# Reshaping an antibody against a LAGLIDADG homing endonuclease

The target is a LAGLIDADG homing endonuclease domain-containing protein from the Parcubacteria group.

Target sequence: MSAKQWNLAGTKATRLLQIISNKELALFGAALYWAEGSKRDFNFSNTDPAMITVFLKILRKIFNVQNDNIKISIRIYENLNQKACLRFWSKTTGIKLGRNTSINILRGSKYGKLQYGMCRIRVKRGGMLLKEFHAINKRISELI

Starting antibody Fv: VH: EVQLVESGGGLVQPGGSLRLSCAASEFTISDYEMSWVRQAPGKGLEWVSVISTSDLTDYADSVKGRFTISRDSSKNTLYLQMNSLRAEDTAVYYCAREKPPVTFAYWGQGTLVTVSS VL: DIQMTQPPSPLFASVGDRVTITCRASQSVKGYLAWYQQKPGKAPKLLIYKASSLQSGVPSRFSGSGSETEFTLTISSLQPDDFATYYCQQGYDKFDTFGQGTKVEIK

The predicted pose of the binder on its target:
Amino acid sequence: MSAKQWNLAGTKATRLLQIISNKELALFGAALYWAEGSKRDFNFSNTDPAMITVFLKILRKIFNVQNDNIKISIRIYENLNQKACLRFWSKTTGIKLGRNTSINILRGSKYGKLQYGMCRIRVKRGGMLLKEFHAINKRISELI
Amino acid sequence: EVQLVESGGGLVQPGGSLRLSCAASEFTISDYEMSWVRQAPGKGLEWVSVISTSDLTDYADSVKGRFTISRDSSKNTLYLQMNSLRAEDTAVYYCAREKPPVTFAYWGQGTLVTVSS
Amino acid sequence: DIQMTQPPSPLFASVGDRVTITCRASQSVKGYLAWYQQKPGKAPKLLIYKASSLQSGVPSRFSGSGSETEFTLTISSLQPDDFATYYCQQGYDKFDTFGQGTKVEIK
């Protein structure tokens, strides 16, 4: 895509979204969960730090989830430095990660190019939040 | 050029407290991962604590709950608050600047802490 | 915790000798290994990082090799300035772990 097409897309996006409402954020969070979340328990995972940042902002702002109730774990390939990955995701999430943080190590991957691996978000007693997201997504399906 | 100067060591009784300081020059302390590493007399090196560029901290099990690492960017100084000191905390304490990933390229000359009755 | 073991110390050598110091990790450290030199009354000095990369300002007679669990520091021709204690350090996992050190003494 040429530089002109990127600039045009950016101009169109700015015109479309000058501000974003709480309803729009709630819908965006539910859509993200539909794509990346687990069905049985509240569990959202992604390798993209921007997506993790946006999703957490939505949880905190729209759904009033407190940091003490957010549980972070990571999944990384064995060639990655564990401490560096913990430091990266701590900064991204604003949640202290360290010795007590669960790390899932993947063996034998040539795709350890994912510089900091994958971040997994769980919420303590997240059952109601899970139901809210499922209900929003189900309602969208019914309306269209 | 890069210098780290520790101070605040001394003789203290068991159960006492000390605060160590590490003054940094020729670099901004908040831009780097900073650690404390100690060495008991006649013994090897032991990592003690780290503070990240985002002020996230971690500690060795032997000091967790008793020691607190911090820094003051306005003074370009790293601190180690040591409470409930024990005889086994007797050591030279070094401040060190990390070179990614997790190596110690620059060290101060150390400050001696002696915990004795 | 990953344990870092250096074979028995001291190691006796003469000026001009080729000196090899070994370091064993209890688990793979994936090449996140550093070597330090320390002289009495002085702070440690970084020599080698990432198993084999020479730190700026360190003489080329120092080299590092190895992978996974077995690492070596080699001094190709020992100089009088090289009588010191040498530590390995792993930085792979959640913890920083040093070996107990190997002292190189004059024979």
């Amino acid at each position: 895509m040429s530089a002109k097409q990127w600039n045009l897309a950016g101009t169109k996006a700015t015109r479309l979204l000058q501000i974003i409402s709480n309803k729009e954020l709630a819908l965006f969070g539910a859509a993200l969960y539909w794509a990346e979340g687990s069905k049985r328990d509240f569990n959202f995972s992604n390798t993209d730090p921007a997506m993790i940042t946006v999703f957490l902002k939505i949880l905190r702002k729209i759904f009033n989830v407190q940091n003490d109730n957010i549980k972070i774990s990571i999944r990384i390939y064995e060639n990655l430095n564990q401490k560096a990955c913990l430091r990266f995701w701590s900064k991204t999430t604003g949640i202290k990660l360290g010795r007590n943080t669960s790390i899932n190590i993947l063996r034998g991957s040539k795709y350890g190019k994912l510089q900091y691996g994958m971040c997994r978000i769980r919420v303590k007693r997240g059952g109601m939040l899970l139901k809210e997201f499922h209900a929003i997504n189900k309602r969208i399906s019914e309306l269209i | 050029e890069v210098q780290l100067v520790e101070s605040g060591g001394g003789l203290v009784q068991p159960g006492g407290s000390l605060r160590l300081s590490c003054a940094a020059s020729e670099f901004t302390i908040s831009d780097y991962e900073m650690s404390w590493v100690r060495q008991a007399p006649g013994k090897g090196l032991e990592w003690v604590s780290v503070i990240s560029t985002s002020d996230l901290t971690d500690y060795a099990d032997s000091v967790k709950g008793r020691f607190t690492i911090s820094r003051d960017s306005s003074k370009n100084t790293l601190y180690l608050q040591m409470n409930s000191l024990r005889a086994e905390d007797t050591a030279v304490y070094y401040c060190a600047r990390e070179k990614p990933p997790v190596t110690f390229a620059y060290w101060g000359q150390g400050t001696l802490v002696t915990v004795s009755s | 915790d990953i344990q870092m073991t250096q074979p028995p110390s001291p190691l006796f050598a003469s000026v001009g000798d080729r000196v090899t110091i070994t370091c064993r990790a209890s688990q793979s450290v994936k090449g996140y290994l550093a070597w330090y030199q320390q002289k009495p009354g002085k702070a440690p000095k970084l020599l080698i990082y990432k198993a084999s990369s020479l730190q700026s300002g360190v003489p080329s007679r120092f080299s590092g090799s190895g992978s996974e669990t077995e690492f070596t520091l080699t001094i190709s021709s020992l100089q009088p300035d090289d009588f010191a204690t040498y530590y390995c350090q792993q930085g792979y996992d959640k913890f920083d772990t040093f070996g107990q050190g190997t002292k190189v003494e004059i024979k």

The site runs from a loop at target E78–N81, through a helix carrying Q82, K83, R87 and K91, into a loop at G94–R99. It is rich in positive charge. The heavy chain (HC) mainly faces the later part of the helix and the second loop, while the light chain (LC) meets the first loop and reaches across to R99.

Every structure and binding effect here comes from calculation, with none measured. Numbering is sequential along each chain, and residues without an HC or LC label belong to the target.

## 1. What do HC E98Q and LC G91A do together?

This candidate is predicted to bind worse than the starting design. HC E98, in CDR-H3, forms a salt bridge with target R87, and LC G91, in CDR-L3, hydrogen-bonds to N81 through its backbone. Glutamine gives up the charge, a plausible cost, but the candidate has no reliable pose and either change could be responsible.

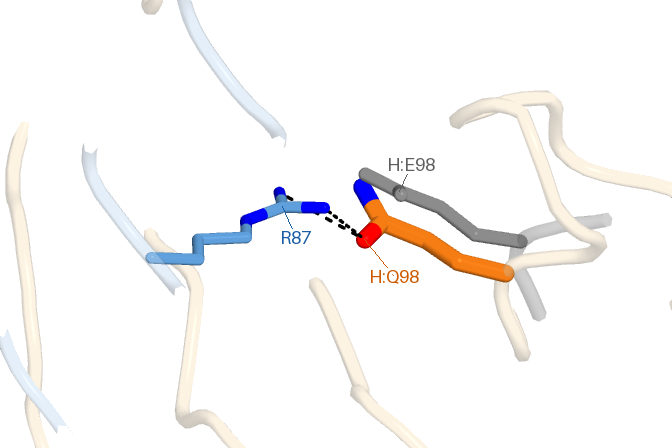
HC E98Q beside target R87, with the old side chain in gray, the new one in orange and target residues in blue. Here and below, any dashes link polar atoms that lie close in one sampled model; the description keeps to bonds found in a majority of the models.

## 2. How do LC G91D and LC Y92R fare?

The calculation disfavors the pair. LC Y92 hydrogen-bonds to the backbone of target E78, and its own backbone pairs with that of Q82. The changes put charges at adjacent CDR-L3 positions that both hold this stretch, though the model is too uncertain to show where they end up.

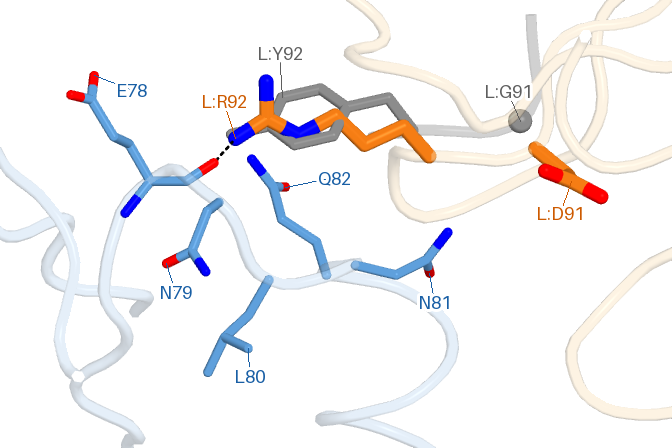
LC G91D and LC Y92R with target E78 through Q82.

## 3. What about LC Y92R alone?

It is expected to be a weaker binder, again without a dependable pose. Replacing this tyrosine is therefore enough to hurt the prediction. A flexible, charged arginine may be a poor substitute for a flat ring against the target's first loop.

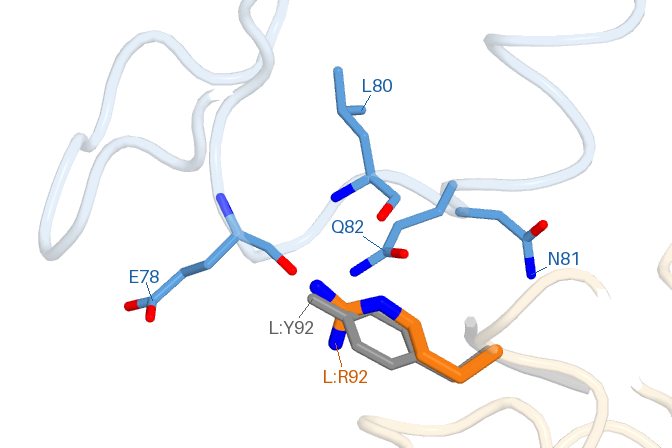
LC Y92R laid onto the earlier design's pose, with target E78, L80, N81 and Q82.

## 4. What happens with HC D58W?

This candidate is predicted to bind far better and becomes the running best. In CDR-H2, the aspartate rests against target R99 without a salt bridge. Tryptophan instead lies against R87, S90 and K96 and hydrogen-bonds to the L97 backbone.

Arginine and lysine have long, greasy stems, so a broad ring can suit even a positive patch, which probably explains the gain. Nearby, HC V50 picks up R87 and HC L56 loses K96, while LC Y92 settles against Q82.

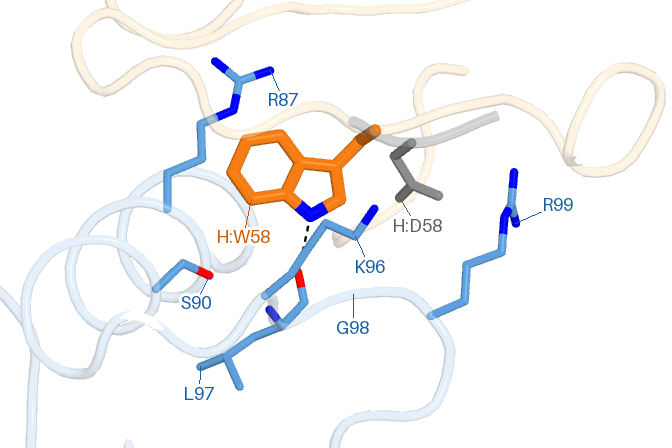
HC D58W among target R87, S90 and K96 through R99.

## 5. What comes of HC P101S with LC Y92I?

The calculation strongly disfavors them. HC P101 only grazes target N81, whereas LC Y92 nestles against N81 and Q82 in addition to making its hydrogen bonds. Losing the tyrosine is the likelier cause, but no trustworthy pose emerges, and removing proline could also loosen CDR-H3.

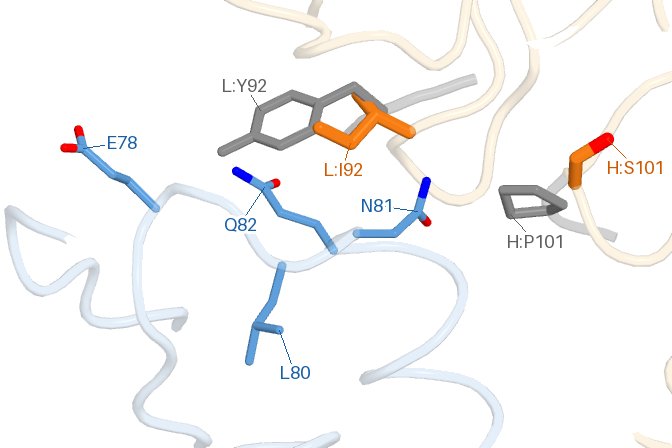
LC Y92I and HC P101S laid onto the earlier design's pose, with target E78, L80, N81 and Q82.

## 6. Does LC K30R make a difference?

Predicted binding stays about the same, and so the running best keeps its lysine. At this CDR-L1 position, both side chains touch target E78 and form a salt bridge with it. Either positive residue seems to serve.

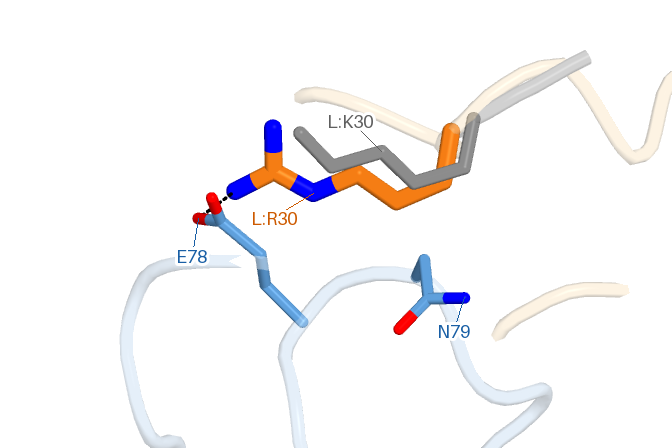
LC K30R near target E78 and N79.

## 7. And LC K30R with LC F95M?

The calculation has no real preference, and neither change is kept. LC R30 still touches target E78, this time without the salt bridge. LC F95 leans on R99, while methionine only brushes K83 and R99. These contacts thin out at little apparent cost, suggesting that neither is decisive.

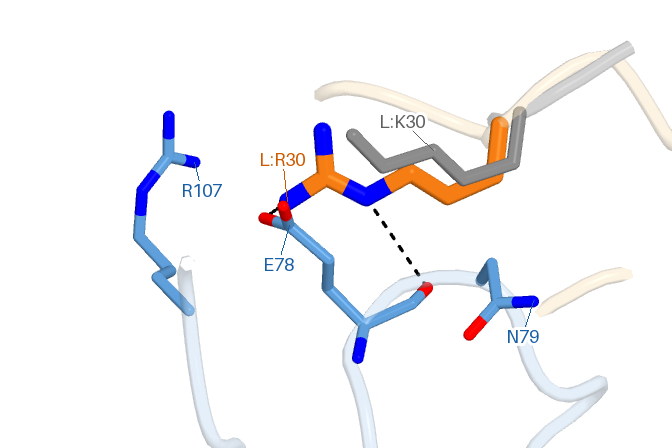
LC K30R with target E78, N79 and R107.

## 8. How does LC K30R pair with LC Y92L?

A much weaker binder is expected, with no pose certain enough to read. Since LC K30R alone is neutral, suspicion falls on LC Y92L. Leucine is hydrophobic, but it lacks both the flat face that tyrosine offers target N81 and Q82 and the hydroxyl that can reach E78.

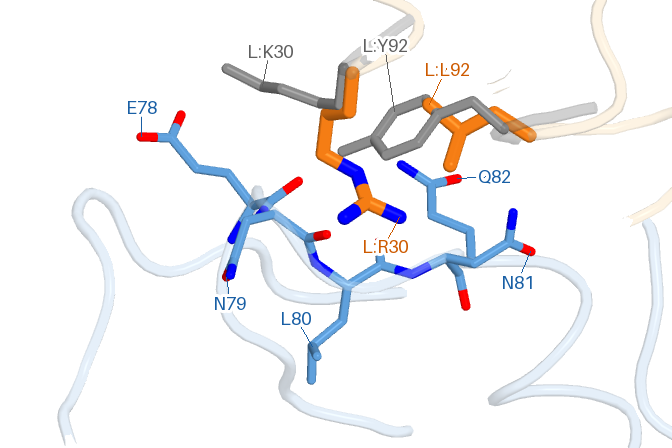
LC Y92L and LC K30R laid onto the earlier design's pose, with target E78 through Q82.

## 9. What follows from HC P101L and LC D96L?

This candidate is predicted to bind far worse. LC D96, in CDR-L3, forms a salt bridge with target K83, which leucine cannot do. Stranding that lysine could be costly, but the pose is unreliable and the change at HC P101, beside N81, may contribute.

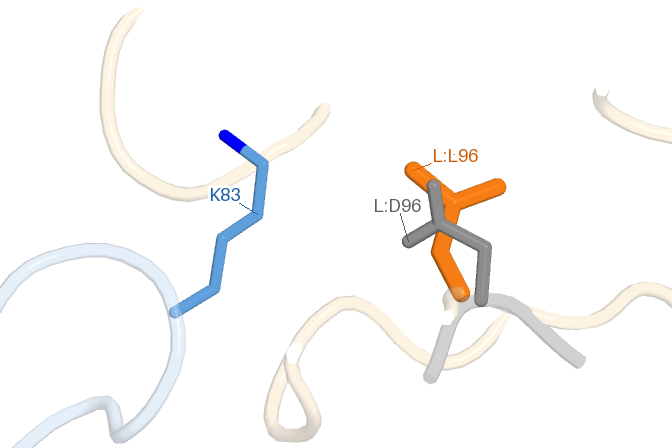
LC D96L next to target K83.

## 10. How about HC P101L with LC Y92P?

The pair is heavily disfavored by the calculation, which cannot place the antibody with confidence. Proline removes the LC Y92 ring and its backbone NH, and may distort the segment that pairs with target Q82. HC P101L is never tested alone, so its share is unknown.

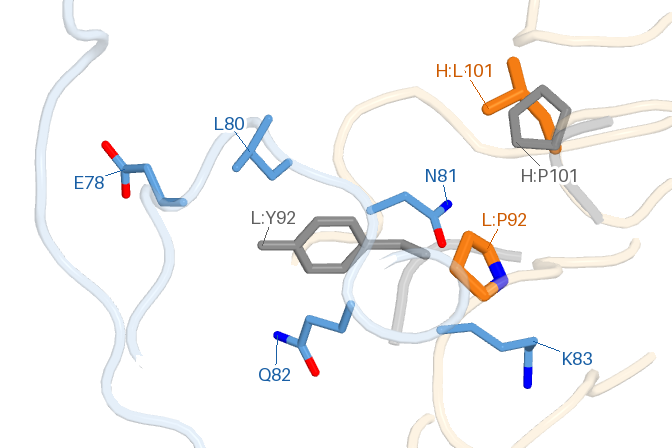
LC Y92P and HC P101L laid onto the earlier design's pose, with target E78 and L80 through K83.

## 11. What does HC L56F do?

The calculation favors it, and it joins the running best. Leucine at this CDR-H2 position reaches only target S90, whereas phenylalanine also covers G94, I95 and K96. Glycine leaves the loop's backbone exposed, which likely suits a flat ring. HC W58 gives up its own contact with S90.

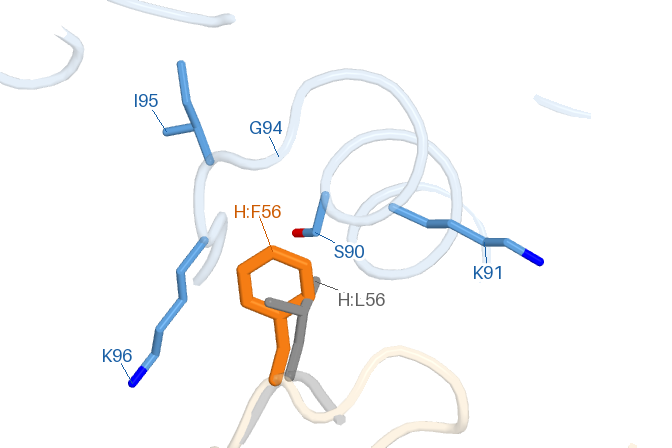
HC L56F with target S90, K91, G94, I95 and K96.

## 12. Where do LC G91N and LC K94L lead?

The candidate is expected to be a stronger binder, and both changes carry forward. LC N91 retains the backbone hydrogen bond to target N81, so glycine is not required there. LC K94 touches L86, R99 and I103 and hydrogen-bonds to the backbones of R99 and T101. Leucine trades most of that to sit against K83, L86 and G98.

Removing a positive charge from positive surroundings may help, though neither change is isolated. HC E98 gains a salt bridge to K83 as HC V102 leaves that residue, and target E78 loses its salt bridge with LC K30 and its hydrogen bond with LC Y92.

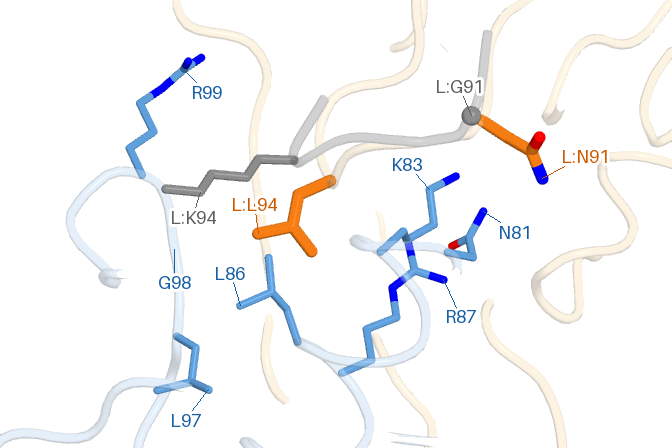
LC K94L and LC G91N with target N81, K83, L86, R87 and L97 through R99.

## 13. What is the effect of LC Y32W and LC D93Y?

Together they are predicted to bind better, giving a new running best. In CDR-L1, LC Y32 touches target L80 and N81 and hydrogen-bonds to the backbones of N79 and N81. Tryptophan keeps only the packing with N81. LC D93 scarcely reaches Q82 and K83, while tyrosine lies against Q82.

Rings covering these amide side chains may outweigh the lost hydrogen bonds, but the credit is shared and other contacts shift too. HC V102 now meets N81 and K83, and LC K30 regains its salt bridge. HC V50 leaves R87, and both HC E98 and LC L94 let go of K83.

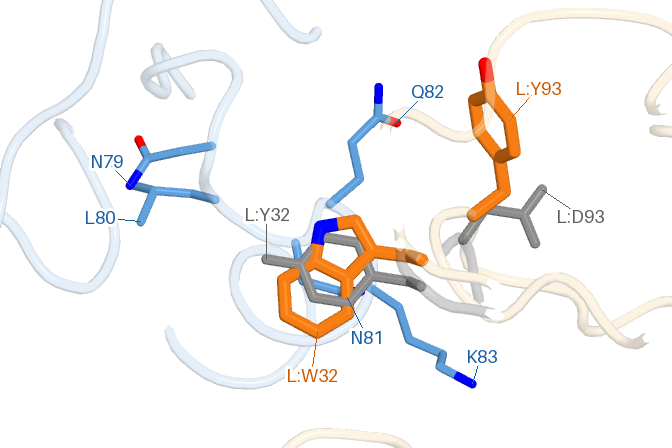
LC Y32W and LC D93Y with target N79 through K83.

## 14. How do LC W32F and LC Y92D compare?

This pair is disfavored by the calculation, so the running best stands. LC F32 touches target L80 as well as N81. LC D92 preserves the tyrosine's hydrogen bonds with Q82 and K83 but loses its packing against N81.

HC V102 also slips away from N81 and K83. HC E98 moves its salt bridge from R87 to K83, and HC E33 takes over at R87. With polar contacts so plentiful, lost packing is a reasonable explanation, though it cannot be pinned on one change.

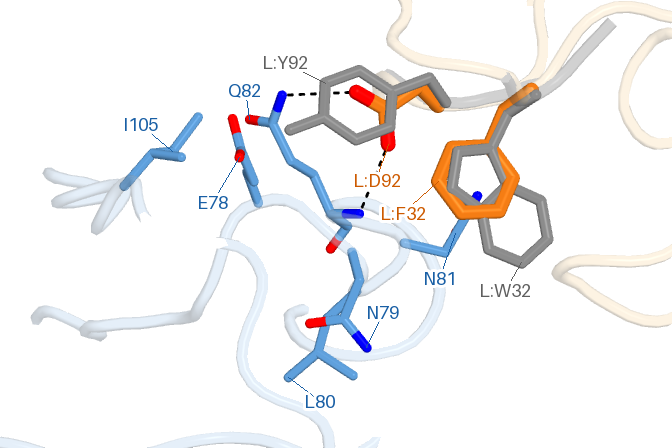
LC Y92D and LC W32F with target E78 through Q82 and I105.

## 15. Does HC F56Y matter?

It is expected to bind about as well, and phenylalanine stays. Tyrosine keeps target S90, G94 and K96, loses I95 and adds a hydrogen bond to the G94 backbone. The ring appears to be what counts, with the hydroxyl bringing no clear benefit.

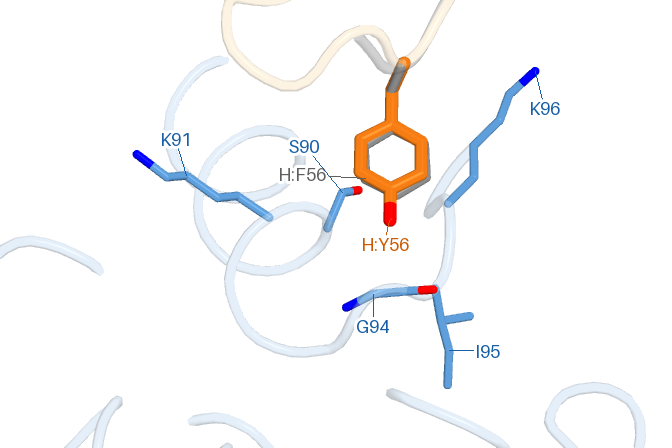
HC F56Y with target S90, K91, G94, I95 and K96.

## What does this target want?

Candidate 13 is the overall best, with a confidently modelled interface and far better predicted binding than the start. It carries HC L56F and D58W, plus LC Y32W, G91N, D93Y and K94L.

Final antibody Fv: VH: EVQLVESGGGLVQPGGSLRLSCAASEFTISDYEMSWVRQAPGKGLEWVSVISTSDFTWYADSVKGRFTISRDSSKNTLYLQMNSLRAEDTAVYYCAREKPPVTFAYWGQGTLVTVSS VL: DIQMTQPPSPLFASVGDRVTITCRASQSVKGWLAWYQQKPGKAPKLLIYKASSLQSGVPSRFSGSGSETEFTLTISSLQPDDFATYYCQQNYYLFDTFGQGTKVEIK

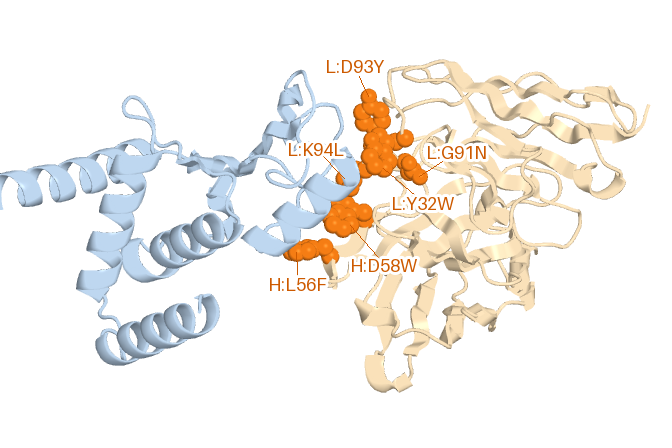
The final complex, with the target in pale blue, the antibody in pale orange and the changed side chains as orange spheres.

The predictions most clearly favor aromatic rings in CDR-H2: tryptophan at HC 58 against target R87 and K96, and phenylalanine or tyrosine at HC 56 over the G94 loop. Around N81 and Q82, they favor keeping LC Y92 and, as a pair, adding LC W32 and Y93. LC N91 and L94 are also favored as a pair, preserving the backbone bond to N81 and setting a hydrophobic side chain against L86.

Salt bridges complete the modelled interface: HC E98 with R87, LC D96 with K83, LC K30 with E78, and the framework residues HC D61 and LC D1 with R99. LC 30 accepts lysine or arginine.

Above all, the predictions argue against replacing LC Y92, since every candidate that does so fares worse. They also caution against neutralizing HC E98 or LC D96 and against replacing HC P101, although those changes appear only alongside others.